Client: Which surface of the target, a GTP-binding protein, does this nanobody cover?

Consultant: A patch where helices meet an edge of strand and some loops. It mixes greasy side chains with charged ones of both signs, so a binder has to satisfy both.

Client: These are the two chains, each numbered sequentially along the sequence shown, not by an antibody scheme.
Target: MQGTTRDAIDTPYAYEDQEYVIIDTAGMRKKGKIYETTEKYSVLRALRAIERSDVVLVVLNAEEGIQEQDKKIAGYAHEAGKAVVIVVNKWDAIEKDEKTMNVFTQQIREHFLFLDYAPIIFVSANTKQRVHQILPIIQRVSENHAMRIQSSILNEVIEDSVARNPAPTDKGRRLRIYYATQVAIKPPTFVVFVNEPELMHFSYERFLENRIRETFDFEGTPIRLITRARA
Starting nanobody: DVQLVESGGGLVQPGGSLRLSCAASGDVERIYVTGWYRQAPGKQRELVATIISSGFIKYADSVKGRFTISRDNAKNTVYLQMNSLRPEDTAVYYCNAFLRGRGRVYNVYWGQGTLVTVSS

A model of the two together, with the target as the first chain:
Amino acid sequence: MQGTTRDAIDTPYAYEDQEYVIIDTAGMRKKGKIYETTEKYSVLRALRAIERSDVVLVVLNAEEGIQEQDKKIAGYAHEAGKAVVIVVNKWDAIEKDEKTMNVFTQQIREHFLFLDYAPIIFVSANTKQRVHQILPIIQRVSENHAMRIQSSILNEVIEDSVARNPAPTDKGRRLRIYYATQVAIKPPTFVVFVNEPELMHFSYERFLENRIRETFDFEGTPIRLITRARA
Amino acid sequence: DVQLVESGGGLVQPGGSLRLSCAASGDVERIYVTGWYRQAPGKQRELVATIISSGFIKYADSVKGRFTISRDNAKNTVYLQMNSLRPEDTAVYYCNAFLRGRGRVYNVYWGQGTLVTVSS
Repeated sequence: MQGTTRDAIDTPYAYEDQEYVIIDTAGMRKKGKIYETTEKYSVLRALRAIERSDVVLVVLNAEEGIQEQDKKIAGYAHEAGKAVVIVVNKWDAIEKDEKTMNVFTQQIREHFLFLDYAPIIFVSANTKQRVHQILPIIQRVSENHAMRIQSSILNEVIEDSVARNPAPTDKGRRLRIYYATQVAIKPPTFVVFVNEPELMHFSYERFLENRIRETFDFEGTPIRLITRARA
Repeated sequence: DVQLVESGGGLVQPGGSLRLSCAASGDVERIYVTGWYRQAPGKQRELVATIISSGFIKYADSVKGRFTISRDNAKNTVYLQMNSLRPEDTAVYYCNAFLRGRGRVYNVYWGQGTLVTVSS
């Protein structure tokens, strides 16, 4: 059983599946369940915990580096549309200078390419209370995950984006965006109504996503764009 | 980095009021969120209130309506006005600050704490 490491680092089941997080909701639990990845569990156990949570804490030990299981679990969290916060533990043990922190940050971003939206928090204090120490960021990320924005403002951002960078033509046709609306939260999901969905190339979709993120603070959450033809 | 110094704690009777201050110095321009926490003997440290750089404020349910967090940017000081104090508010109160770096990277700094005792 992996209990020893889990017990020492405020295990995910202490917050999500055990007495204090999952069943008896408190202020933090009002925003959903939180899963920490400080334990090296089987993928199936981690997947079930992730599916029950709103926010996934990917906890990394700087001395041990980034493990393949960490990447797999983070990938599932992203694909499941969960909010993600990356927490780096044991900074005190390797606290040398800003260069060391920048190198590890770069390694994180390189190993978790799909998680550019996720904040990285370096903590140096009591591991038993890590979640309580970073609650403000967890709460903010959870709020972003459930954020609903007004269609009028969303459409202003999209119109400005298209004016700034028109979609390329494809065989004499150009993507035309009629309007967009938000259809879901957790994660924020937007439908973009267009003339021809196949004209929405990946690079342009990413451009629109980046423009939306410049205007609205979706730190810590994936967002989804769904392209549909206008009827 | 940033240094945080709390002040304003003391002994007060139930129903009384205290104002805590968290004065920040150093790299204060990078402070993204400042929070007040408290820790009673033998208990886990718990979040009380936060204020982010945009001005957005949150409170724990246990203090909502009795405590008010505010910020004076000219003095780089965050206050916690505590009214209608109860014996269960007795704790060491800490402030912390999250400094925001490039690429959504945060570092957390803590003050030393200030004791609040609510007793008749």

Consultant: Every structure and every effect on binding discussed here is computed; nothing has been measured. At the start, CDR3 does most of the modelled work, with CDR1, CDR2 and some framework residues around it.

Client: Take Y32D, in CDR1. Is the variant a weaker or stronger partner for the target?

Consultant: Stronger, by prediction, so D32 enters the running best. Y32 packs against the target's I137; D32 instead forms a salt bridge with the target's R140. The likely reason is charge: an acid suits a basic neighbour.

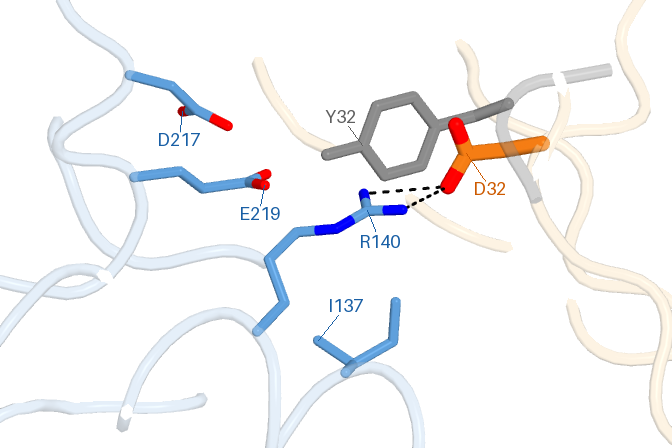
Y32D, with the old side chain gray, the new one orange and the target's residues blue, including I137 and R140. Throughout, dashed lines are the polar contacts of just the one model drawn; the text goes by what most predictions agree on, which may be fewer bonds.

Client: Next step, R30G, also in CDR1. Does it lose or gain affinity relative to the running best?

Consultant: Neither, as predicted, and R30 stays. Neither R30 nor G30 has a steady contact with the target, which fits the flat result. Nearby contacts reshuffle: V33 and Y37 gain some, while K58 loses its salt bridge with the target's E143.

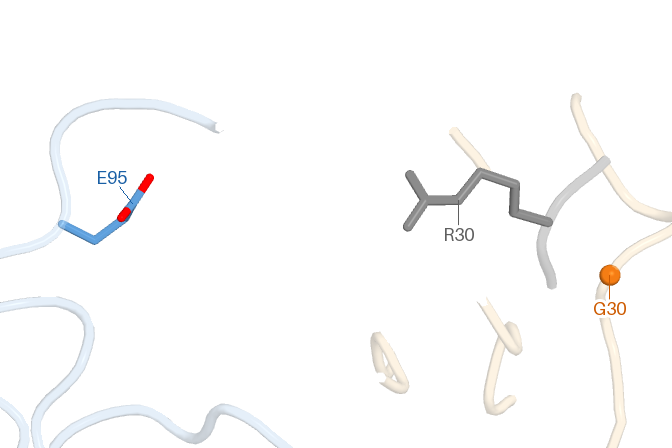
R30G, drawn with the target's E95.

Client: How does the pair G103E and Y106D, both in CDR3, alter the way the binder recognises the target?

Consultant: Recognition is predicted to worsen greatly, so the pair is dropped. G103 gives a backbone hydrogen bond to the target's R109. Y106 packs on P119, I121 and I137 and hydrogen-bonds to R140 and E219. The variant has no reliable modelled pose, so its new contacts can't be read. A small, charged aspartate probably can't fill in for an aromatic ring there, but the pair doesn't show which replacement does the harm.

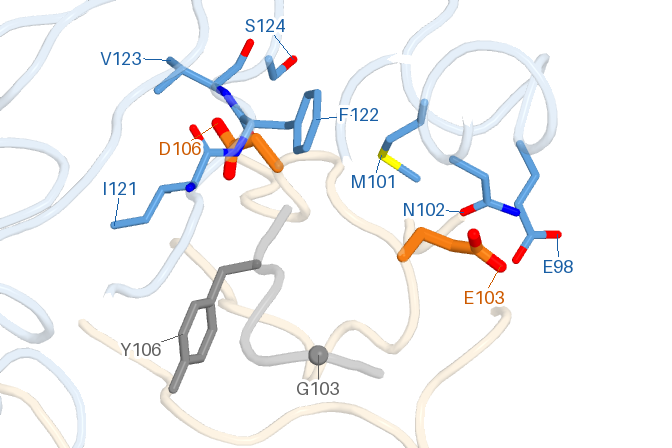
G103E and Y106D, the variant laid onto the earlier design's pose, with target residues including M101, I121 and F122.

Client: Quick sanity check on K58Y in CDR2 with R100S in CDR3: gain, loss, or wash?

Consultant: Loss, and a large one by prediction; the running best stands. K58 has a salt bridge with the target's E143, and R100 has one with E219, although R100 also sits near the like-charged R140. Y58 turns to E16 and Q139 instead, and S100 holds nothing steadily. Losing two charge pairs is the probable cause, with the shares unknown.

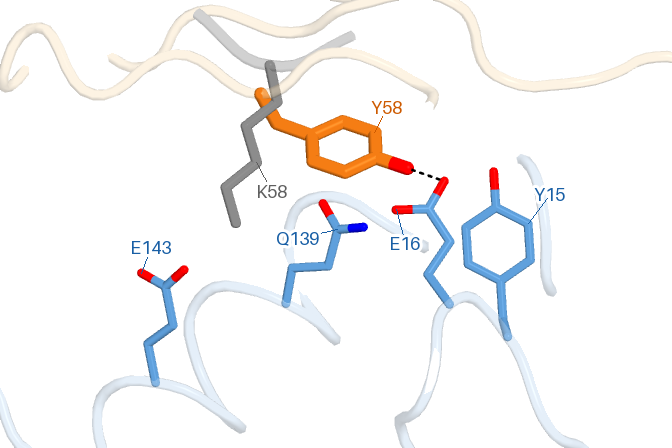
K58Y, drawn with the target's Y15, E16, Q139 and E143.

Client: F98V and R104F, both in CDR3: a weaker or stronger partner?

Consultant: Weaker, the model suggests, so neither is kept. F98 packs on the target's I134, P136 and I137, while V98 has only marginal contact, with I121 and Q133. F104 keeps much of R104's packing and its backbone pairing with I120, but loses the hydrogen bond to the backbone of D116. The whole pose also shifts. Valine's smaller size may explain part of this, though the two replacements aren't separated.

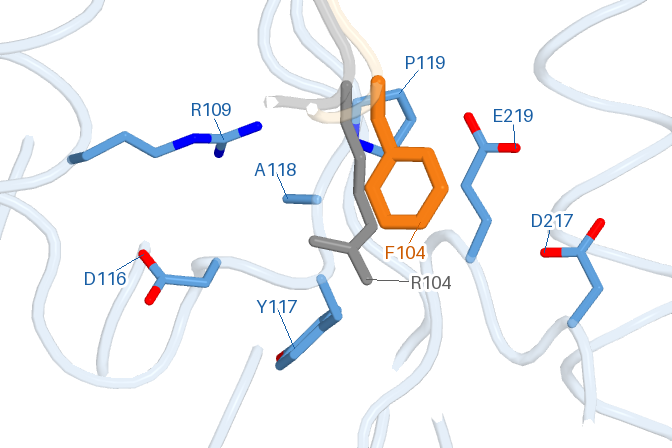
R104F, drawn with target residues including D116, Y117, P119 and E219.

Client: V105Y, in the same loop. Does it gain or lose affinity against the running best?

Consultant: It is predicted to lose affinity, and V105 remains. Y105 actually touches more of the target, adding M101, N102 and I120 to T105 and F122. Meanwhile G103 loses its backbone bond to R109, and R104 its backbone pairing with I120. The larger side chain perhaps costs its neighbours more than it earns.

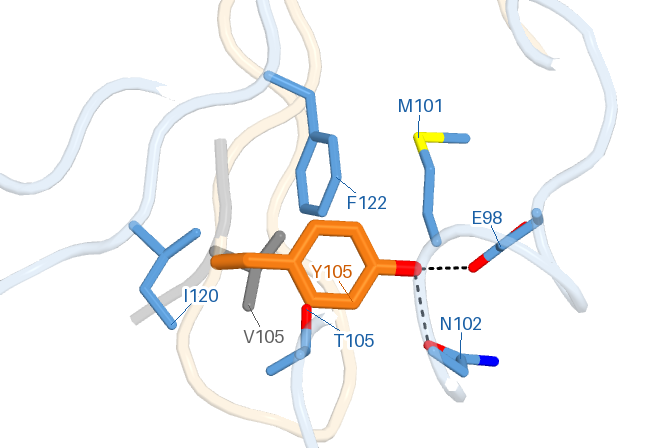
V105Y, drawn with target residues including M101, T105, I120 and F122.

Client: How do I57T in CDR2 and R104P in CDR3 together change recognition?

Consultant: Recognition improves in the predictions, and both join the running best. Position 57 has no steady target contact before or after. P104 gives up R104's hydrogen bond to the backbone of D116 and its packing on Y117, but packs on P119 and E219 and keeps the backbone pairing with I120. These contacts don't explain the gain, and neither replacement can claim it alone.

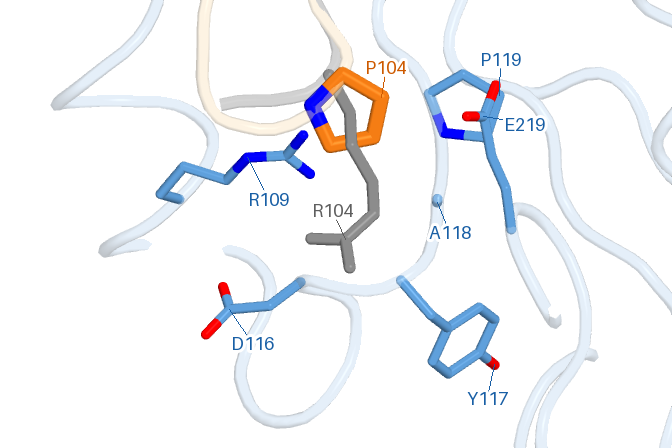
R104P, drawn with target residues including D116, Y117, P119 and E219.

Client: D32A, back in CDR1. Gain, loss, or wash?

Consultant: Loss, predicted to be large, so D32 stays. Alanine has no charge to offer the target's R140, which probably matters because that salt bridge is D32's only listed contact. The variant's pose is too uncertain to show what A32 does.

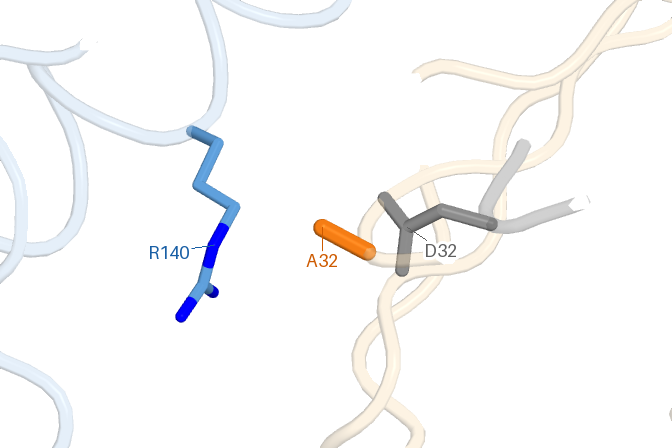
D32A, drawn with the target's R140.

Client: And K58H, on its own this time: weaker or stronger?

Consultant: Weaker, by prediction, and K58 is kept. The salt bridge with the target's E143 goes, and H58 hydrogen-bonds to E16 instead. The binder's own D61 also ends up near E16, acid beside acid. Histidine carries less positive charge than lysine at neutral pH, which may be why it is a poor substitute.

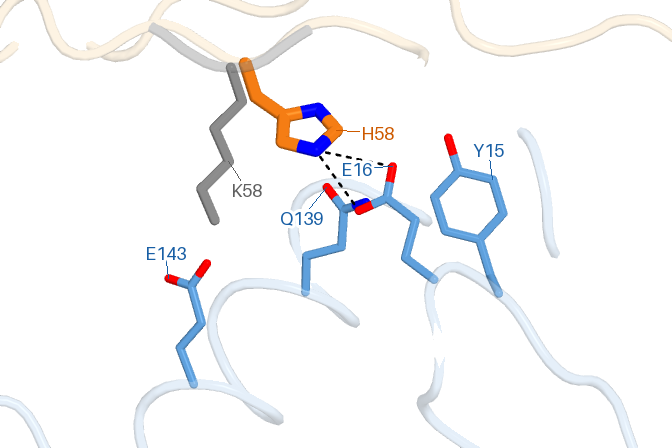
K58H, drawn with the target's Y15, E16, Q139 and E143.

Client: R100Q with G103D, both in CDR3. Does affinity rise or fall relative to the running best?

Consultant: It falls, and the expected drop is large; both are rejected. Q100 has no steady contact, so R100's salt bridge with the target's E219 is gone. D103 does make a salt bridge with R109, in place of G103's backbone bond to the same residue. That new charge pair evidently doesn't rescue the modelled binding, but the two effects can't be split.

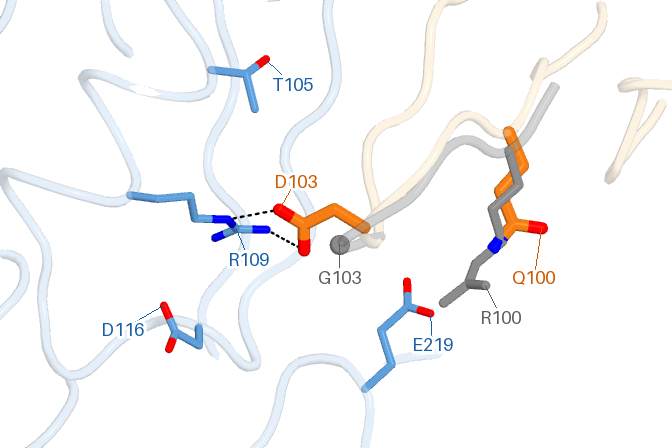
R100Q and G103D, drawn with the target's T105, R109, D116 and E219.

Client: How does P104V plus Y106F alter recognition?

Consultant: It worsens greatly, according to the predictions, and the running best is unchanged. P104 packs on the target's P119 and E219. Y106 packs on those two plus I121 and I137, with hydrogen bonds to R140 and E219 that phenylalanine cannot make. With no dependable pose for the variant, the contacts don't say which replacement is at fault.

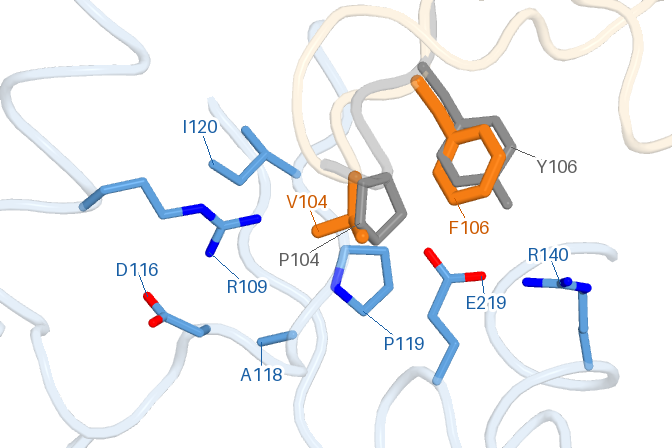
P104V and Y106F, drawn with target residues including P119, I120, R140 and E219.

Client: Quick check on F98L, a single replacement in CDR3.

Consultant: Loss, and again a large predicted one, so F98 stays. Its packing on the target's I134, P136 and I137 shrinks to I137 alone. Leucine is greasy too, so the missing aromatic ring is the likely difference.

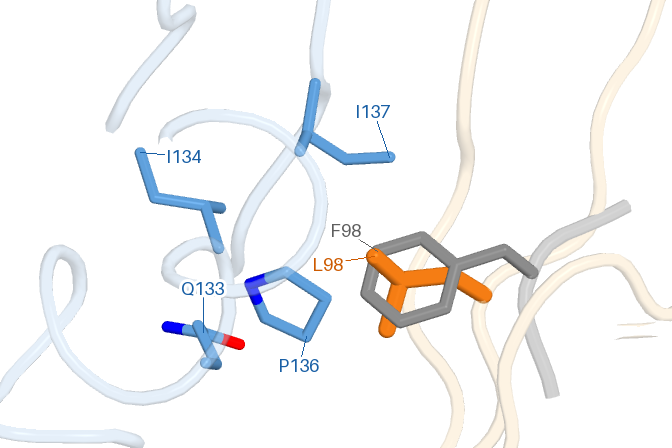
F98L, drawn with the target's Q133, I134, P136 and I137.

Client: I52Q, in CDR2: a weaker or stronger partner?

Consultant: Much weaker, as modelled, and I52 is retained. I52 makes only slight contact with the target's R140, and Q52 has no steady contact. The binder's pose shifts as well. So small a contact doesn't account for so large a loss.

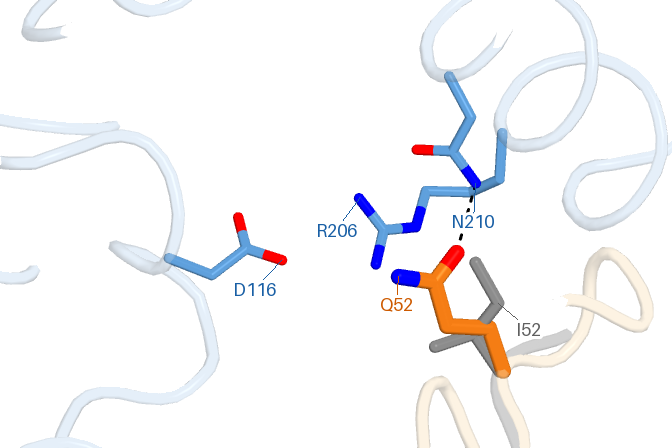
I52Q, the old binder laid onto the new pose, with the target's D116, R206 and N210.

Client: D32E in CDR1 with V105G in CDR3. Any gain or loss in affinity?

Consultant: A large predicted loss, and neither is carried forward. E32 keeps the negative charge that D32 uses with the target's R140, but on a longer side chain. G105 removes the side chain that packs on F122. The model can't place the variant confidently, so the blame stays shared.

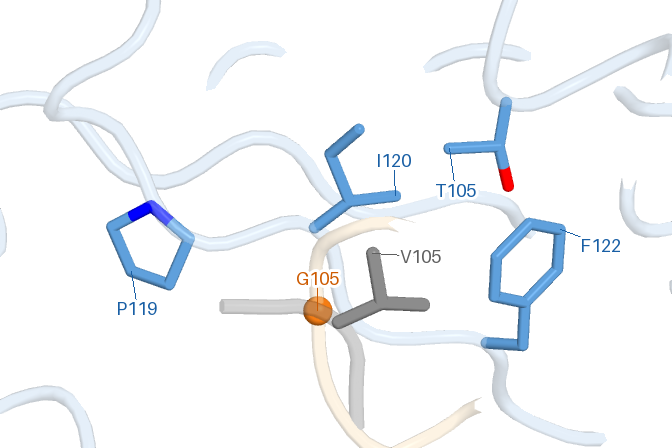
V105G, the variant laid onto the earlier design's pose, with the target's T105, P119, I120 and F122.

Client: How do P104W and Y106M, both in CDR3, affect recognition?

Consultant: It is predicted to worsen greatly, so P104 and Y106 stay. Tryptophan is far bulkier than proline, and methionine lacks the ring that packs on the target's P119, I121 and I137. Either could hurt, but without a trustworthy pose the pair can't be untangled.

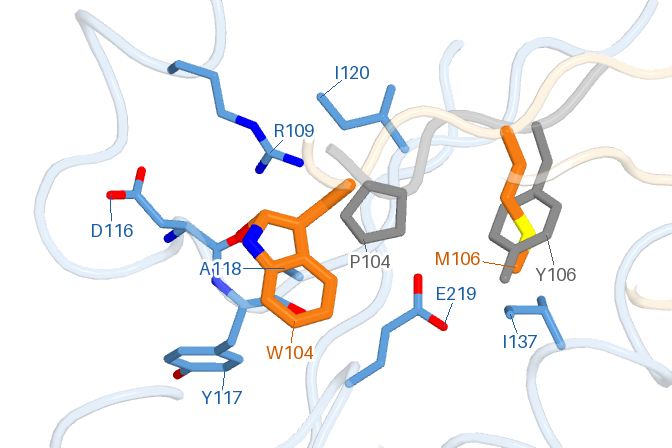
P104W and Y106M, drawn with target residues including Y117, I120, I137 and E219.

Client: G101Y with Y106F, also in CDR3: gain, loss, or wash?

Consultant: Gain, by prediction, and both enter the running best. G101 has no steady contact, whereas Y101 packs on the target's E98 and M101. F106 keeps Y106's packing and its backbone pairing with I120 and F122, giving up only the hydrogen bonds to R140 and E219. The added aromatic surface probably helps, though the pair isn't separated. Y106F is at least tolerated in this company, which casts some suspicion on P104V in the earlier pair.

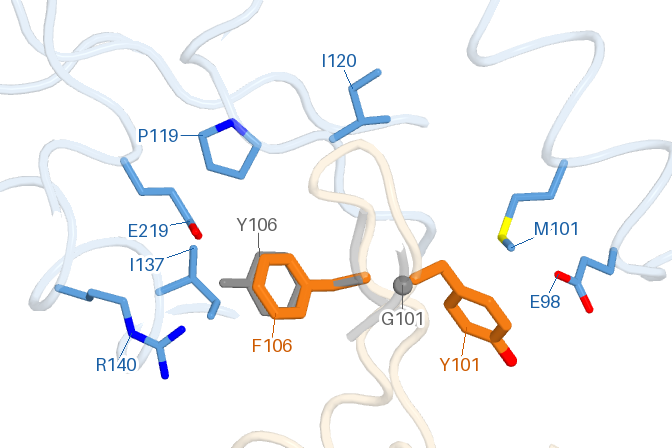
G101Y and Y106F, drawn with target residues including E98, M101, P119 and I137.

Client: So which design stands as the overall best?

Consultant: The one carrying Y32D, I57T, R104P, G101Y and Y106F, predicted to bind far better than the start.
Final nanobody: DVQLVESGGGLVQPGGSLRLSCAASGDVERIDVTGWYRQAPGKQRELVATIISSGFTKYADSVKGRFTISRDNAKNTVYLQMNSLRPEDTAVYYCNAFLRYRGPVFNVYWGQGTLVTVSS

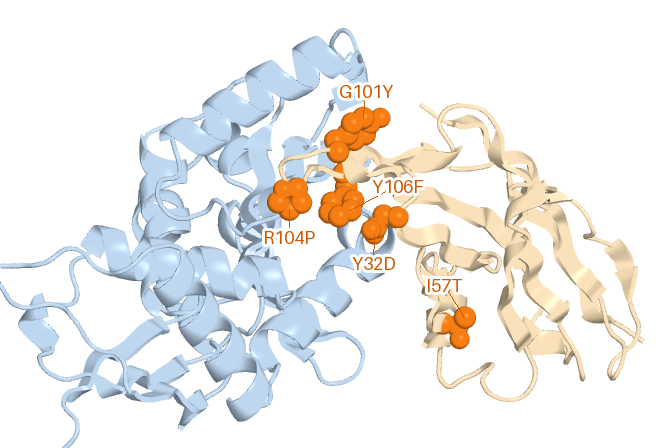
The whole final complex, target pale blue and binder pale orange, with side chains that differ from the start as orange spheres.

Client: What does this target want from a binder, then?

Consultant: The predictions favor an aromatic ring at 98, against the target's I134, P136 and I137; leucine alone costs a lot, and valine fares badly in a pair. Position 106 also seems to want a ring, since phenylalanine is accepted alongside Y101 while aspartate and methionine appear only in failing pairs.

Charge needs matching. An acid at 32 faces R140, with aspartate the safe choice and glutamate unproven. Lysine at 58 faces E143, and histidine is a weaker stand-in. Arginine at 100 faces E219, though it has only been replaced in pairs.

Client: And the rest of CDR3 and CDR2?

Consultant: Keep valine at 105, because tyrosine is predicted to be worse and glycine fails in a pair. Proline at 104 and tyrosine at 101 come with improvements, each shared with a partner. Glycine at 103 is prudent, as both acids tried there sit in failing pairs. Keep isoleucine at 52 despite its slight contact. Avoid trading away charge pairs, shrinking the ring at 98, or counting contacts as proof of strength: Y105 has more of them and is still predicted to bind less well.